# Mutating a minibinder against a Streptomyces tail specific protease domain-containing protein

Target sequence: MRDLDRHRPKGWVVDLRGNAGGSMYPMLTVLAPLLGHGRLGSFVDAAGEVSGRWLLRGGVVYVDDEALSATPHPYLPAEPEPPVAVLIDGRTMSAGETTLIAFLGMPRVRTFGAPTAGLATGNVAVDLADGAVLVLTVAREADRTGRLYGNAPIAPDQPTPGDADALTDAVAWLRSVRTSSPGGSRVKG

Starting binder, 66 residues: SKEIKNVGTILIRFYIDDKDKLRMIPTYFDESGTILMVEHFFDGKLVKEYLPDGKKLKLIYEVEVN

Structure prediction before any mutation:
Amino acid sequence: MRDLDRHRPKGWVVDLRGNAGGSMYPMLTVLAPLLGHGRLGSFVDAAGEVSGRWLLRGGVVYVDDEALSATPHPYLPAEPEPPVAVLIDGRTMSAGETTLIAFLGMPRVRTFGAPTAGLATGNVAVDLADGAVLVLTVAREADRTGRLYGNAPIAPDQPTPGDADALTDAVAWLRSVRTSSPGGSRVKG
Amino acid sequence: SKEIKNVGTILIRFYIDDKDKLRMIPTYFDESGTILMVEHFFDGKLVKEYLPDGKKLKLIYEVEVN
């Protein structure tokens, strides 16, 4: 991660298609340079109260007051708040959805593909007397704007129908954002 | 590690492997969408690099980890 920006890219694609999750903190940490600063999102309990805040400060991800390191060196993109395209699909789930939620609400982020699995939840397992396991949802996740997610798919900003490739649409969007500056010459007398 | 020029877009794909370690696979594209390089990071360390070689990718850098 520390060396990626040395190449001075003009845009980023974060590909979460097929990302079934795992540990959220390494995922958020590796992407920290694209996520800005401050509040990334939060866990929200069943009563609607914030039960854990995801915070990015000095290139380090925190949940509340506990730093959770992997230690990639921080970097700054060549452009403040660079455009980021995020690719998602029906196999984007769990901590993969947490990673998506950390991008939602950012000013130059756009998502492409298909709806996620809808498993951006905190859960507990309860063993039952007959040997079955009951999985109870005890928390949901909110983005930096406070919008709540959980137990429902997260739709992309730009759906990719059929067999179309979300990456193709993402690259086209990144090119359109880079060419949004005035391109024509102006001649005045 | 290979220095490359004229990168337009970097695509980042990653996953948590079966040993709970982060694997990150950036792909570097030029302005035209042509692949310039693919890298593989294991737990924050660069472990492989590939360059285009015709229609395939050729491994040009590898270290063993573990």

The binder's first strand paired with the target's Gly11 to Asp15 strand through backbone hydrogen bonds. Nearby, the target offered a hydrophobic helical patch (Pro26, Met27, Val30, Leu31), a loop around Gly22, and the basic side chains of Lys10 and Arg178.

All structures and effects on binding were computed with a model rather than measured. Each mutant altered only the binder and was compared with the template, the best design so far.

## Ile4 to Val, Ile16 to Tyr

Ile4 lay against target His7, and Ile16 against target Gly22, Pro26 and Met27. Owing to the two mutations, the modelled complex strengthened, and this mutant became the template.

Val4 kept the same partner. Tyr16 additionally reached target Gly21 and Ser23, hydrogen bonding to the serine's backbone, and binder Asp20 gained a bond to that serine. Fuller coverage of the loop probably helped, although neither mutation was tested alone.

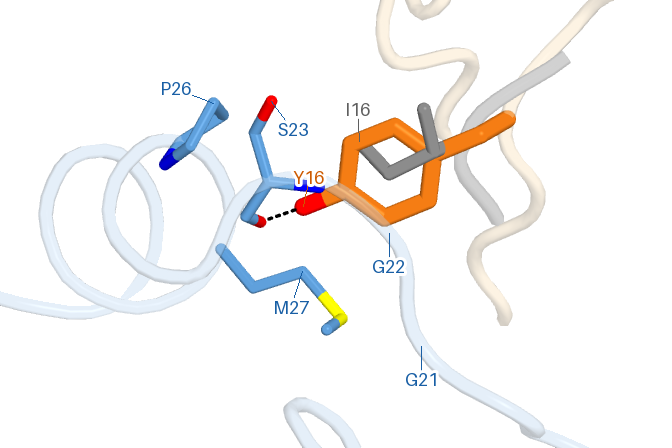
Ile16 to Tyr beside target Gly21, Gly22, Ser23, Pro26 and Met27, with the old side chain gray, the new orange and target residues blue. In every panel, a dashed line is a polar contact in that particular model; the text counts only contacts that most of the models share.

## Tyr16 to Leu, Asp20 to Phe

Both original residues hydrogen bonded to target Ser23, and Tyr16 spanned loop and helix. Predicted binding under these mutations was severely impaired.

Leu16 reached only target Gly22, and Phe20 found no lasting partner. Neither side chain can hydrogen bond, so lost polar contacts and reduced packing were plausible causes.

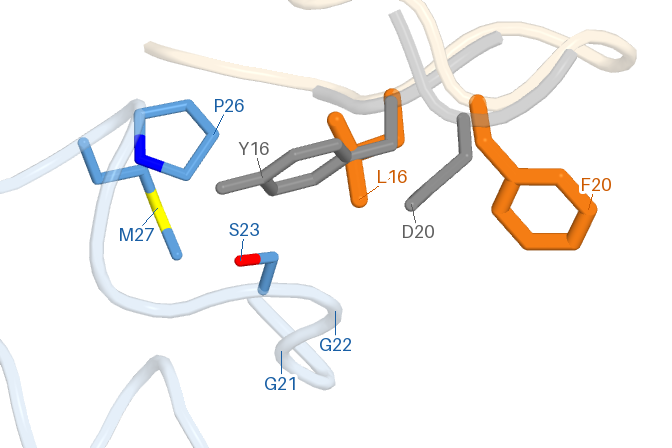
Tyr16 to Leu and Asp20 to Phe near target Gly22, Ser23 and Met27.

## Tyr16 to Phe, Asp20 to Ile

The same partners of target Ser23 were replaced, this time keeping a ring at position 16. Relative to the template, the pair greatly weakened the predicted association.

Phe16 still met target Gly21, Gly22 and Met27, but Ile20 only grazed the serine, and the hydrogen bonds vanished. A ring without those polar groups seemed insufficient, though the two mutations could not be separated.

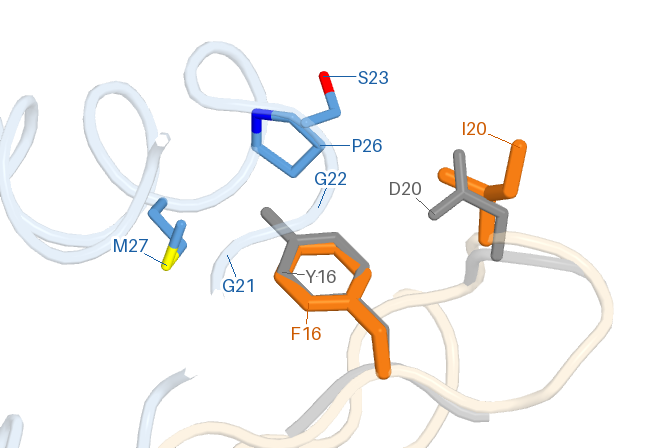
Tyr16 to Phe and Asp20 to Ile near target Gly21, Gly22, Ser23 and Met27.

## Ile10 to Leu, Pro26 to Thr

Ile10 sat among target Leu4, Pro9 and Trp12, and binder Pro26, in the second strand, also touched that leucine. Swapped into the template, the mutations did not appreciably alter computed binding and were not kept.

Leu10 preserved the packing and strand pairing, as might be expected of an isomer, while Thr26 only brushed target Leu4.

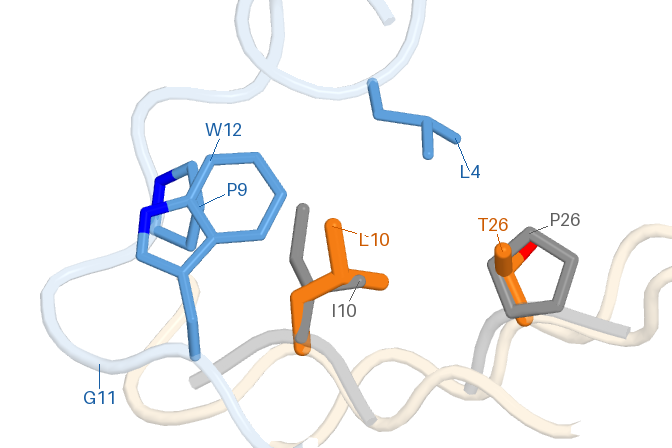
Ile10 to Leu and Pro26 to Thr near target Leu4, Pro9 and Trp12.

## Leu11 to Asp, Pro26 to Tyr

Leu11 rested against target Val13, Asp15 and Leu167, and binder Pro26 against target Leu4. Owing to these mutations, the modelled complex weakened sharply.

Asp11 retained only target Val13 and placed a negative charge near target Asp15. Repulsion and lost hydrophobic contact may have been responsible, but Tyr26, now against target Pro74 and Tyr75, could also have contributed.

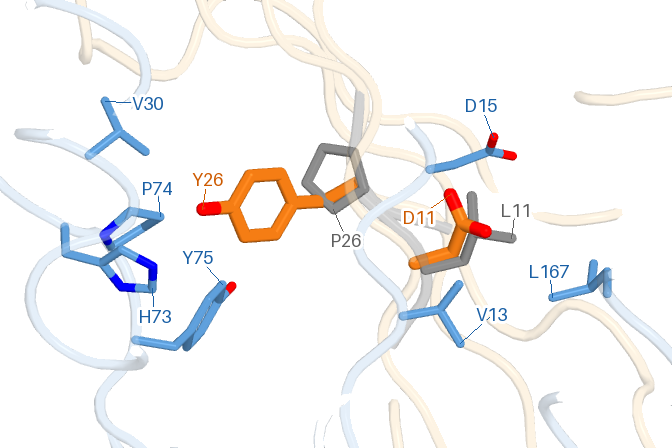
Leu11 to Asp and Pro26 to Tyr with target Val13, Asp15, Pro74, Tyr75 and Leu167.

## Glu3 to Tyr, Gly8 to Asp

Glu3 skimmed target His7, while Gly8 paired with the backbone of target Lys10 and Gly11. Predicted binding under these mutations was improved, and the mutant became the template.

Asp8 kept the backbone bonds and added a salt bridge to target Arg178, whereas Tyr3 made no persistent contact. The charge pair was the likelier explanation, though it was not isolated.

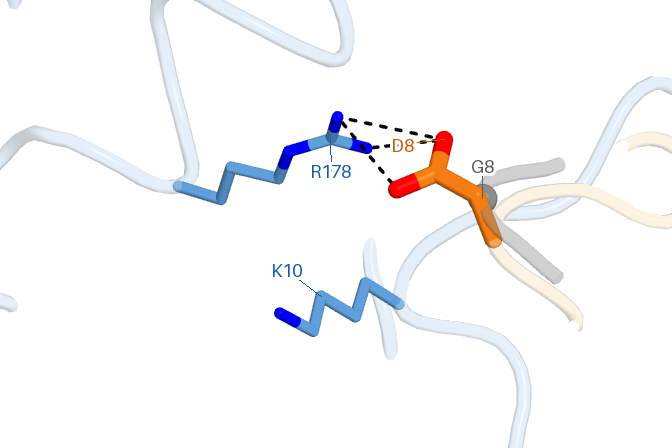
Gly8 to Asp beside target Lys10 and Arg178.

## Thr9 to Ile, Phe41 to Tyr

Thr9 made glancing contacts, including target Val13 and Leu174, and Phe41, in the third strand, had no stable partner. Relative to the template, the mutations left the predicted association about the same and were dropped.

Ile9 met target Val171 and Leu174, and Tyr41 met target Leu4. This extra packing apparently added little.

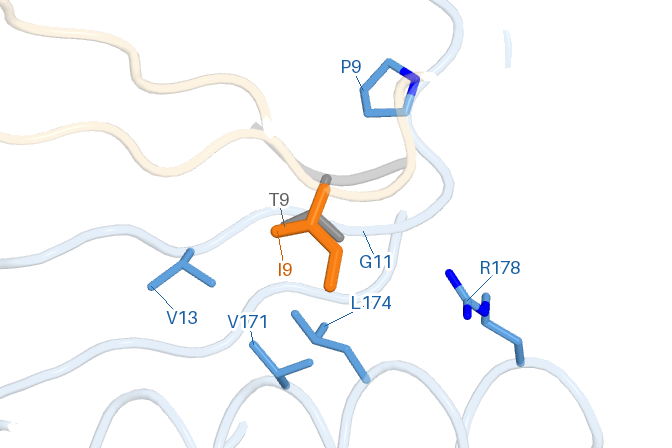
Thr9 to Ile near target Val13, Val171 and Leu174.

## Asp8 to Glu, Glu31 to Lys

Asp8 formed the salt bridge to target Arg178, while loop residue Glu31 had no steady partner in this template. Swapped in together, the replacements hardly altered computed binding and were not retained.

Glu8 kept the bridge, suggesting that either acidic side chain could serve. Lys31 made a backbone hydrogen bond to target Arg175.

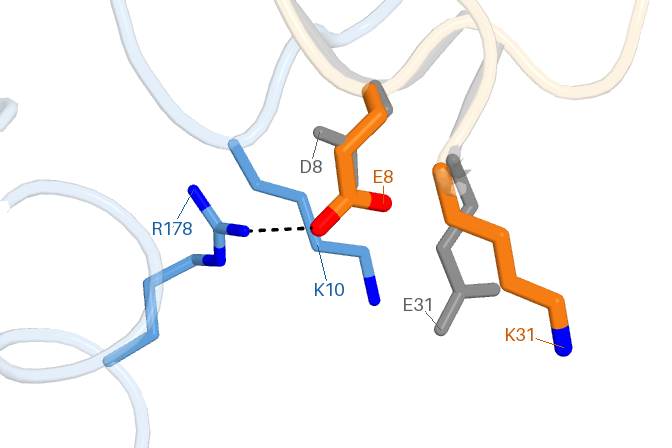
Asp8 to Glu and Glu31 to Lys with target Lys10 and Arg178.

## Arg13 to Lys, Phe41 to Tyr

Arg13 formed a salt bridge with target Asp15 but lay near the like charge of target Arg17; Phe41 was unengaged. With both mutations, the modelled complex stayed much as before, so the template stood.

Lys13 kept the bridge and hydrogen bonded to the backbone of target Arg17, while Tyr41 touched target Leu4. The conserved positive charge probably explained the tolerance.

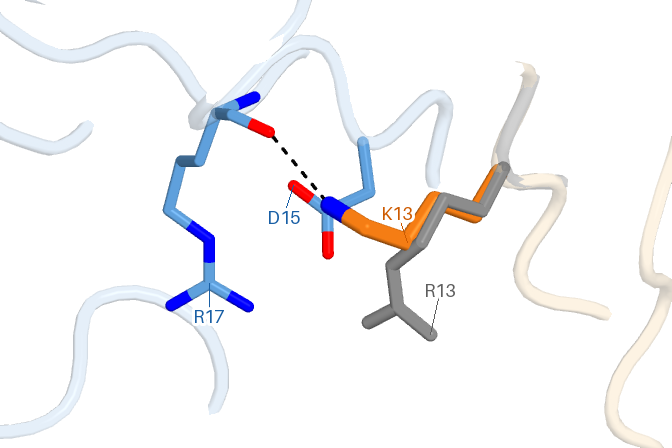
Arg13 to Lys beside target Asp15 and Arg17.

## Lys2 to Tyr, Phe41 to Tyr

Neither original residue touched the target consistently. Predicted binding under the two tyrosines was preserved, and the template was unchanged.

Tyr2 made a backbone hydrogen bond to target Arg6, while Tyr41 bonded to target Asp3 and leaned on target Leu4. These contacts near the target's N-terminus seemed to count for little.

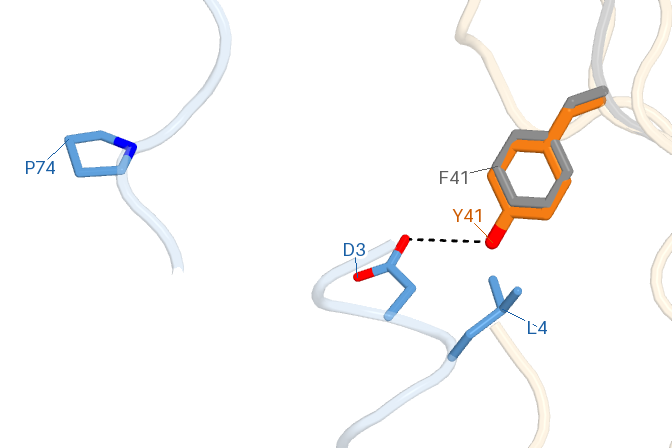
Phe41 to Tyr near target Asp3, Leu4 and Pro74.

## Thr9 to Ile, Arg13 to Lys

In the pairing strand, Thr9 touched the target only lightly and Arg13 bridged to target Asp15. Relative to the template, this combination did not noticeably alter the predicted association and was set aside.

Ile9 met target Gly11, Val171 and Leu174, Lys13 kept the bridge, and binder Asp8 gained another to target Arg175. The contacts did not explain the lack of gain.

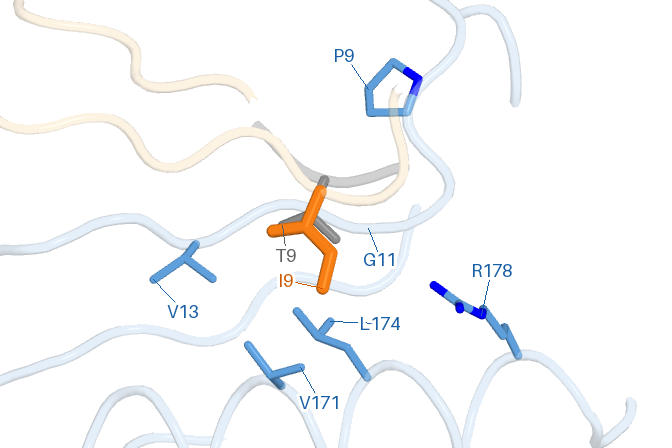
Thr9 to Ile near target Gly11, Val171 and Leu174.

## Glu31 to Trp, Phe41 to Ile

Both original residues lacked lasting target contacts. Swapped into the template, the mutations left computed binding essentially unchanged and were not kept.

Trp31 lay against target Arg175 and made a backbone hydrogen bond to it, while Ile41 grazed target Leu4. Both positions appeared permissive.

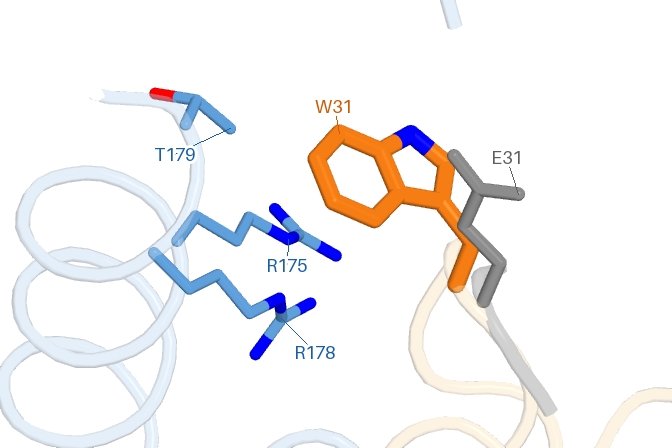
Glu31 to Trp beside target Arg175, Arg178 and Thr179.

## Asn6 to Trp, Tyr28 to Ile

Neither Asn6, in the opening loop, nor Tyr28, in the second strand, engaged the target steadily in this template. Owing to their replacement, the modelled complex weakened.

Trp6 found no regular partner, and Ile28 scarcely reached target His7. The contacts offered no clear reason for the loss.

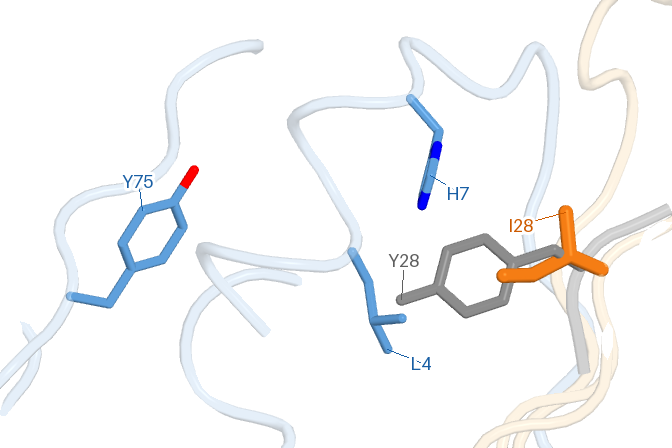
Tyr28 to Ile near target Leu4, His7 and Tyr75.

## Ile10 to Leu, Pro26 to Met

Here Ile10 sat against target Pro9 and Trp12, and binder Pro26 had no stable contact. Predicted binding under these mutations was impaired.

Leu10 kept the same partners and Met26 reached target Leu4 and Tyr75, but binder Leu11 lost target Asp15 and Leu167. Since Leu10 had been tolerated alongside Thr26, the longer methionine may have disturbed the fit, although the templates differed.

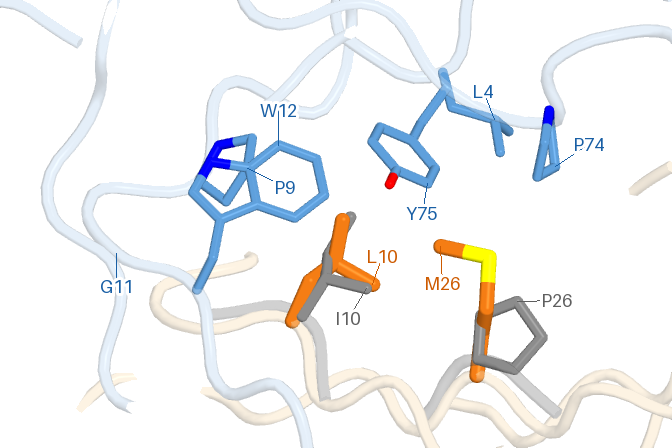
Ile10 to Leu and Pro26 to Met with target Leu4, Pro9, Trp12 and Tyr75.

## Val4 to His, Tyr28 to Phe

Val4 brushed target His7, and Tyr28 was unengaged. Relative to the template, the pair made little difference to the predicted association and was dropped.

His4 skimmed target Asp3, while Phe28 and binder Glu39 both engaged target Arg6 and Tyr75. That patch appeared to offer little net benefit.

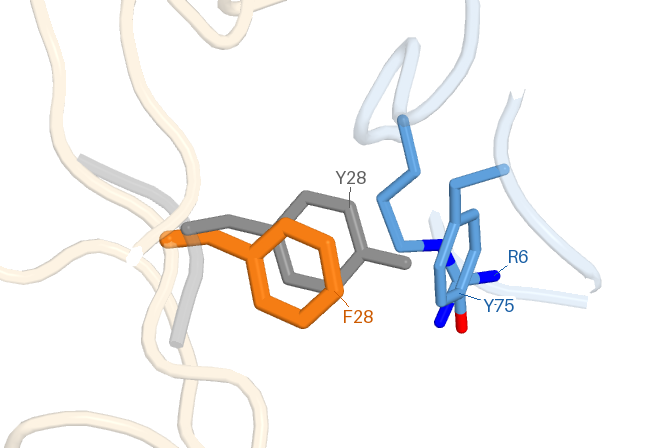
Tyr28 to Phe beside target Arg6 and Tyr75.

## Asn6 to Ser, Tyr28 to Phe

Neither Asn6 nor Tyr28 held a persistent contact. Swapped into the template, serine and phenylalanine did not materially alter computed binding and were not retained.

The binder shifted on the target. Phe28 met target Arg6 and Tyr75, and binder Lys5 paired with the backbone of target Asp3 and Asp5, suggesting a different but comparable fit.

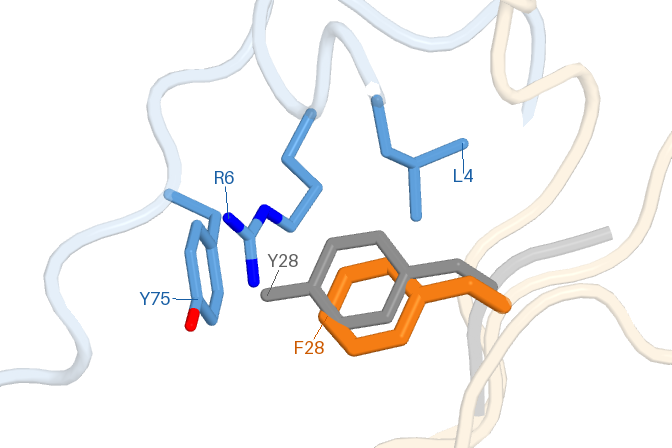
Tyr28 to Phe near target Leu4, Arg6 and Tyr75.

## Asp20 to Gln, Glu31 to Met

Asp20 hydrogen bonded to target Ser23, and Glu31 had no regular partner. With these mutations, the modelled complex held about as before, and the template stood.

Gln20 only grazed target Gly22, and Met31 made a backbone hydrogen bond to target Arg175. The Asp20 bonds thus seemed dispensable, so the earlier losses at this loop more likely reflected removing Tyr16 or making position 20 hydrophobic.

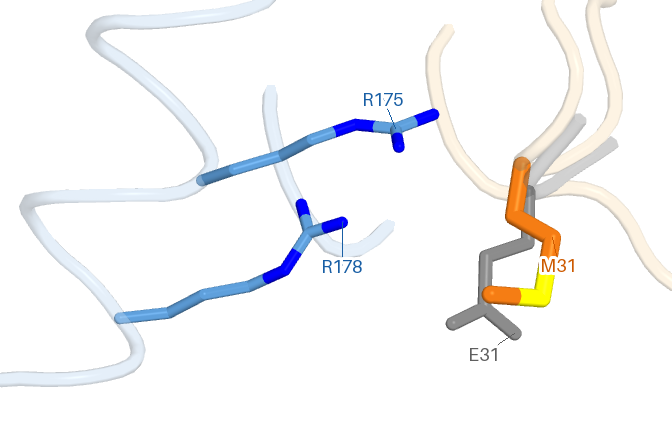
Glu31 to Met beside target Arg175 and Arg178.

## The resulting design and the target's preferences

The best design carried Glu3 to Tyr, Ile4 to Val, Gly8 to Asp and Ile16 to Tyr. Its predicted binding was far better than the starting binder's, with a confidently modelled interface.

Final binder: SKYVKNVDTILIRFYYDDKDKLRMIPTYFDESGTILMVEHFFDGKLVKEYLPDGKKLKLIYEVEVN

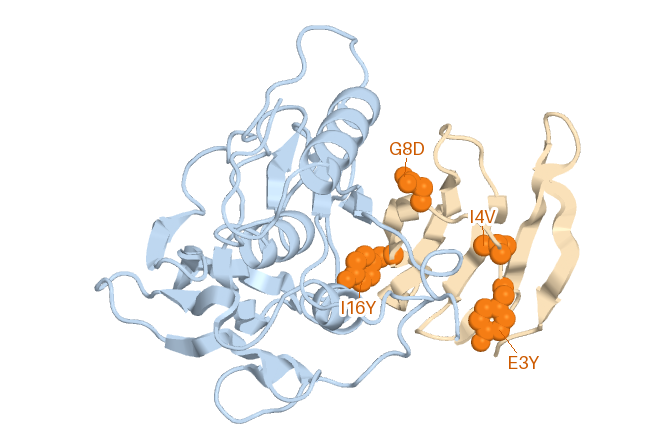
The final complex, with the target pale blue, the binder pale orange and side chains differing from the start as orange spheres.

The predictions favored a binder strand whose positions 8, 10 and 12 paired with the target backbone from Lys10 to Asp15. Hydrophobic side chains supported it: binder Ile10 and Ile12 on target Trp12, binder Leu11 on target Val13 and Leu167, and binder Phe14, Leu22 and Met24 on the helical patch.

Around this core, they favored Asp or Glu at position 8 facing target Arg178, Arg or Lys at 13 facing target Asp15, and Tyr at 16 bonding to the backbone of target Ser23, with a polar residue at 20. Extra contacts from positions 9, 31 and 41 brought no predicted gain. The changes to avoid, each modelled only within a pair, were chiefly an acid at 11 and losing Tyr16 while making 20 hydrophobic, followed by Trp6 with Ile28 and Leu10 with Met26.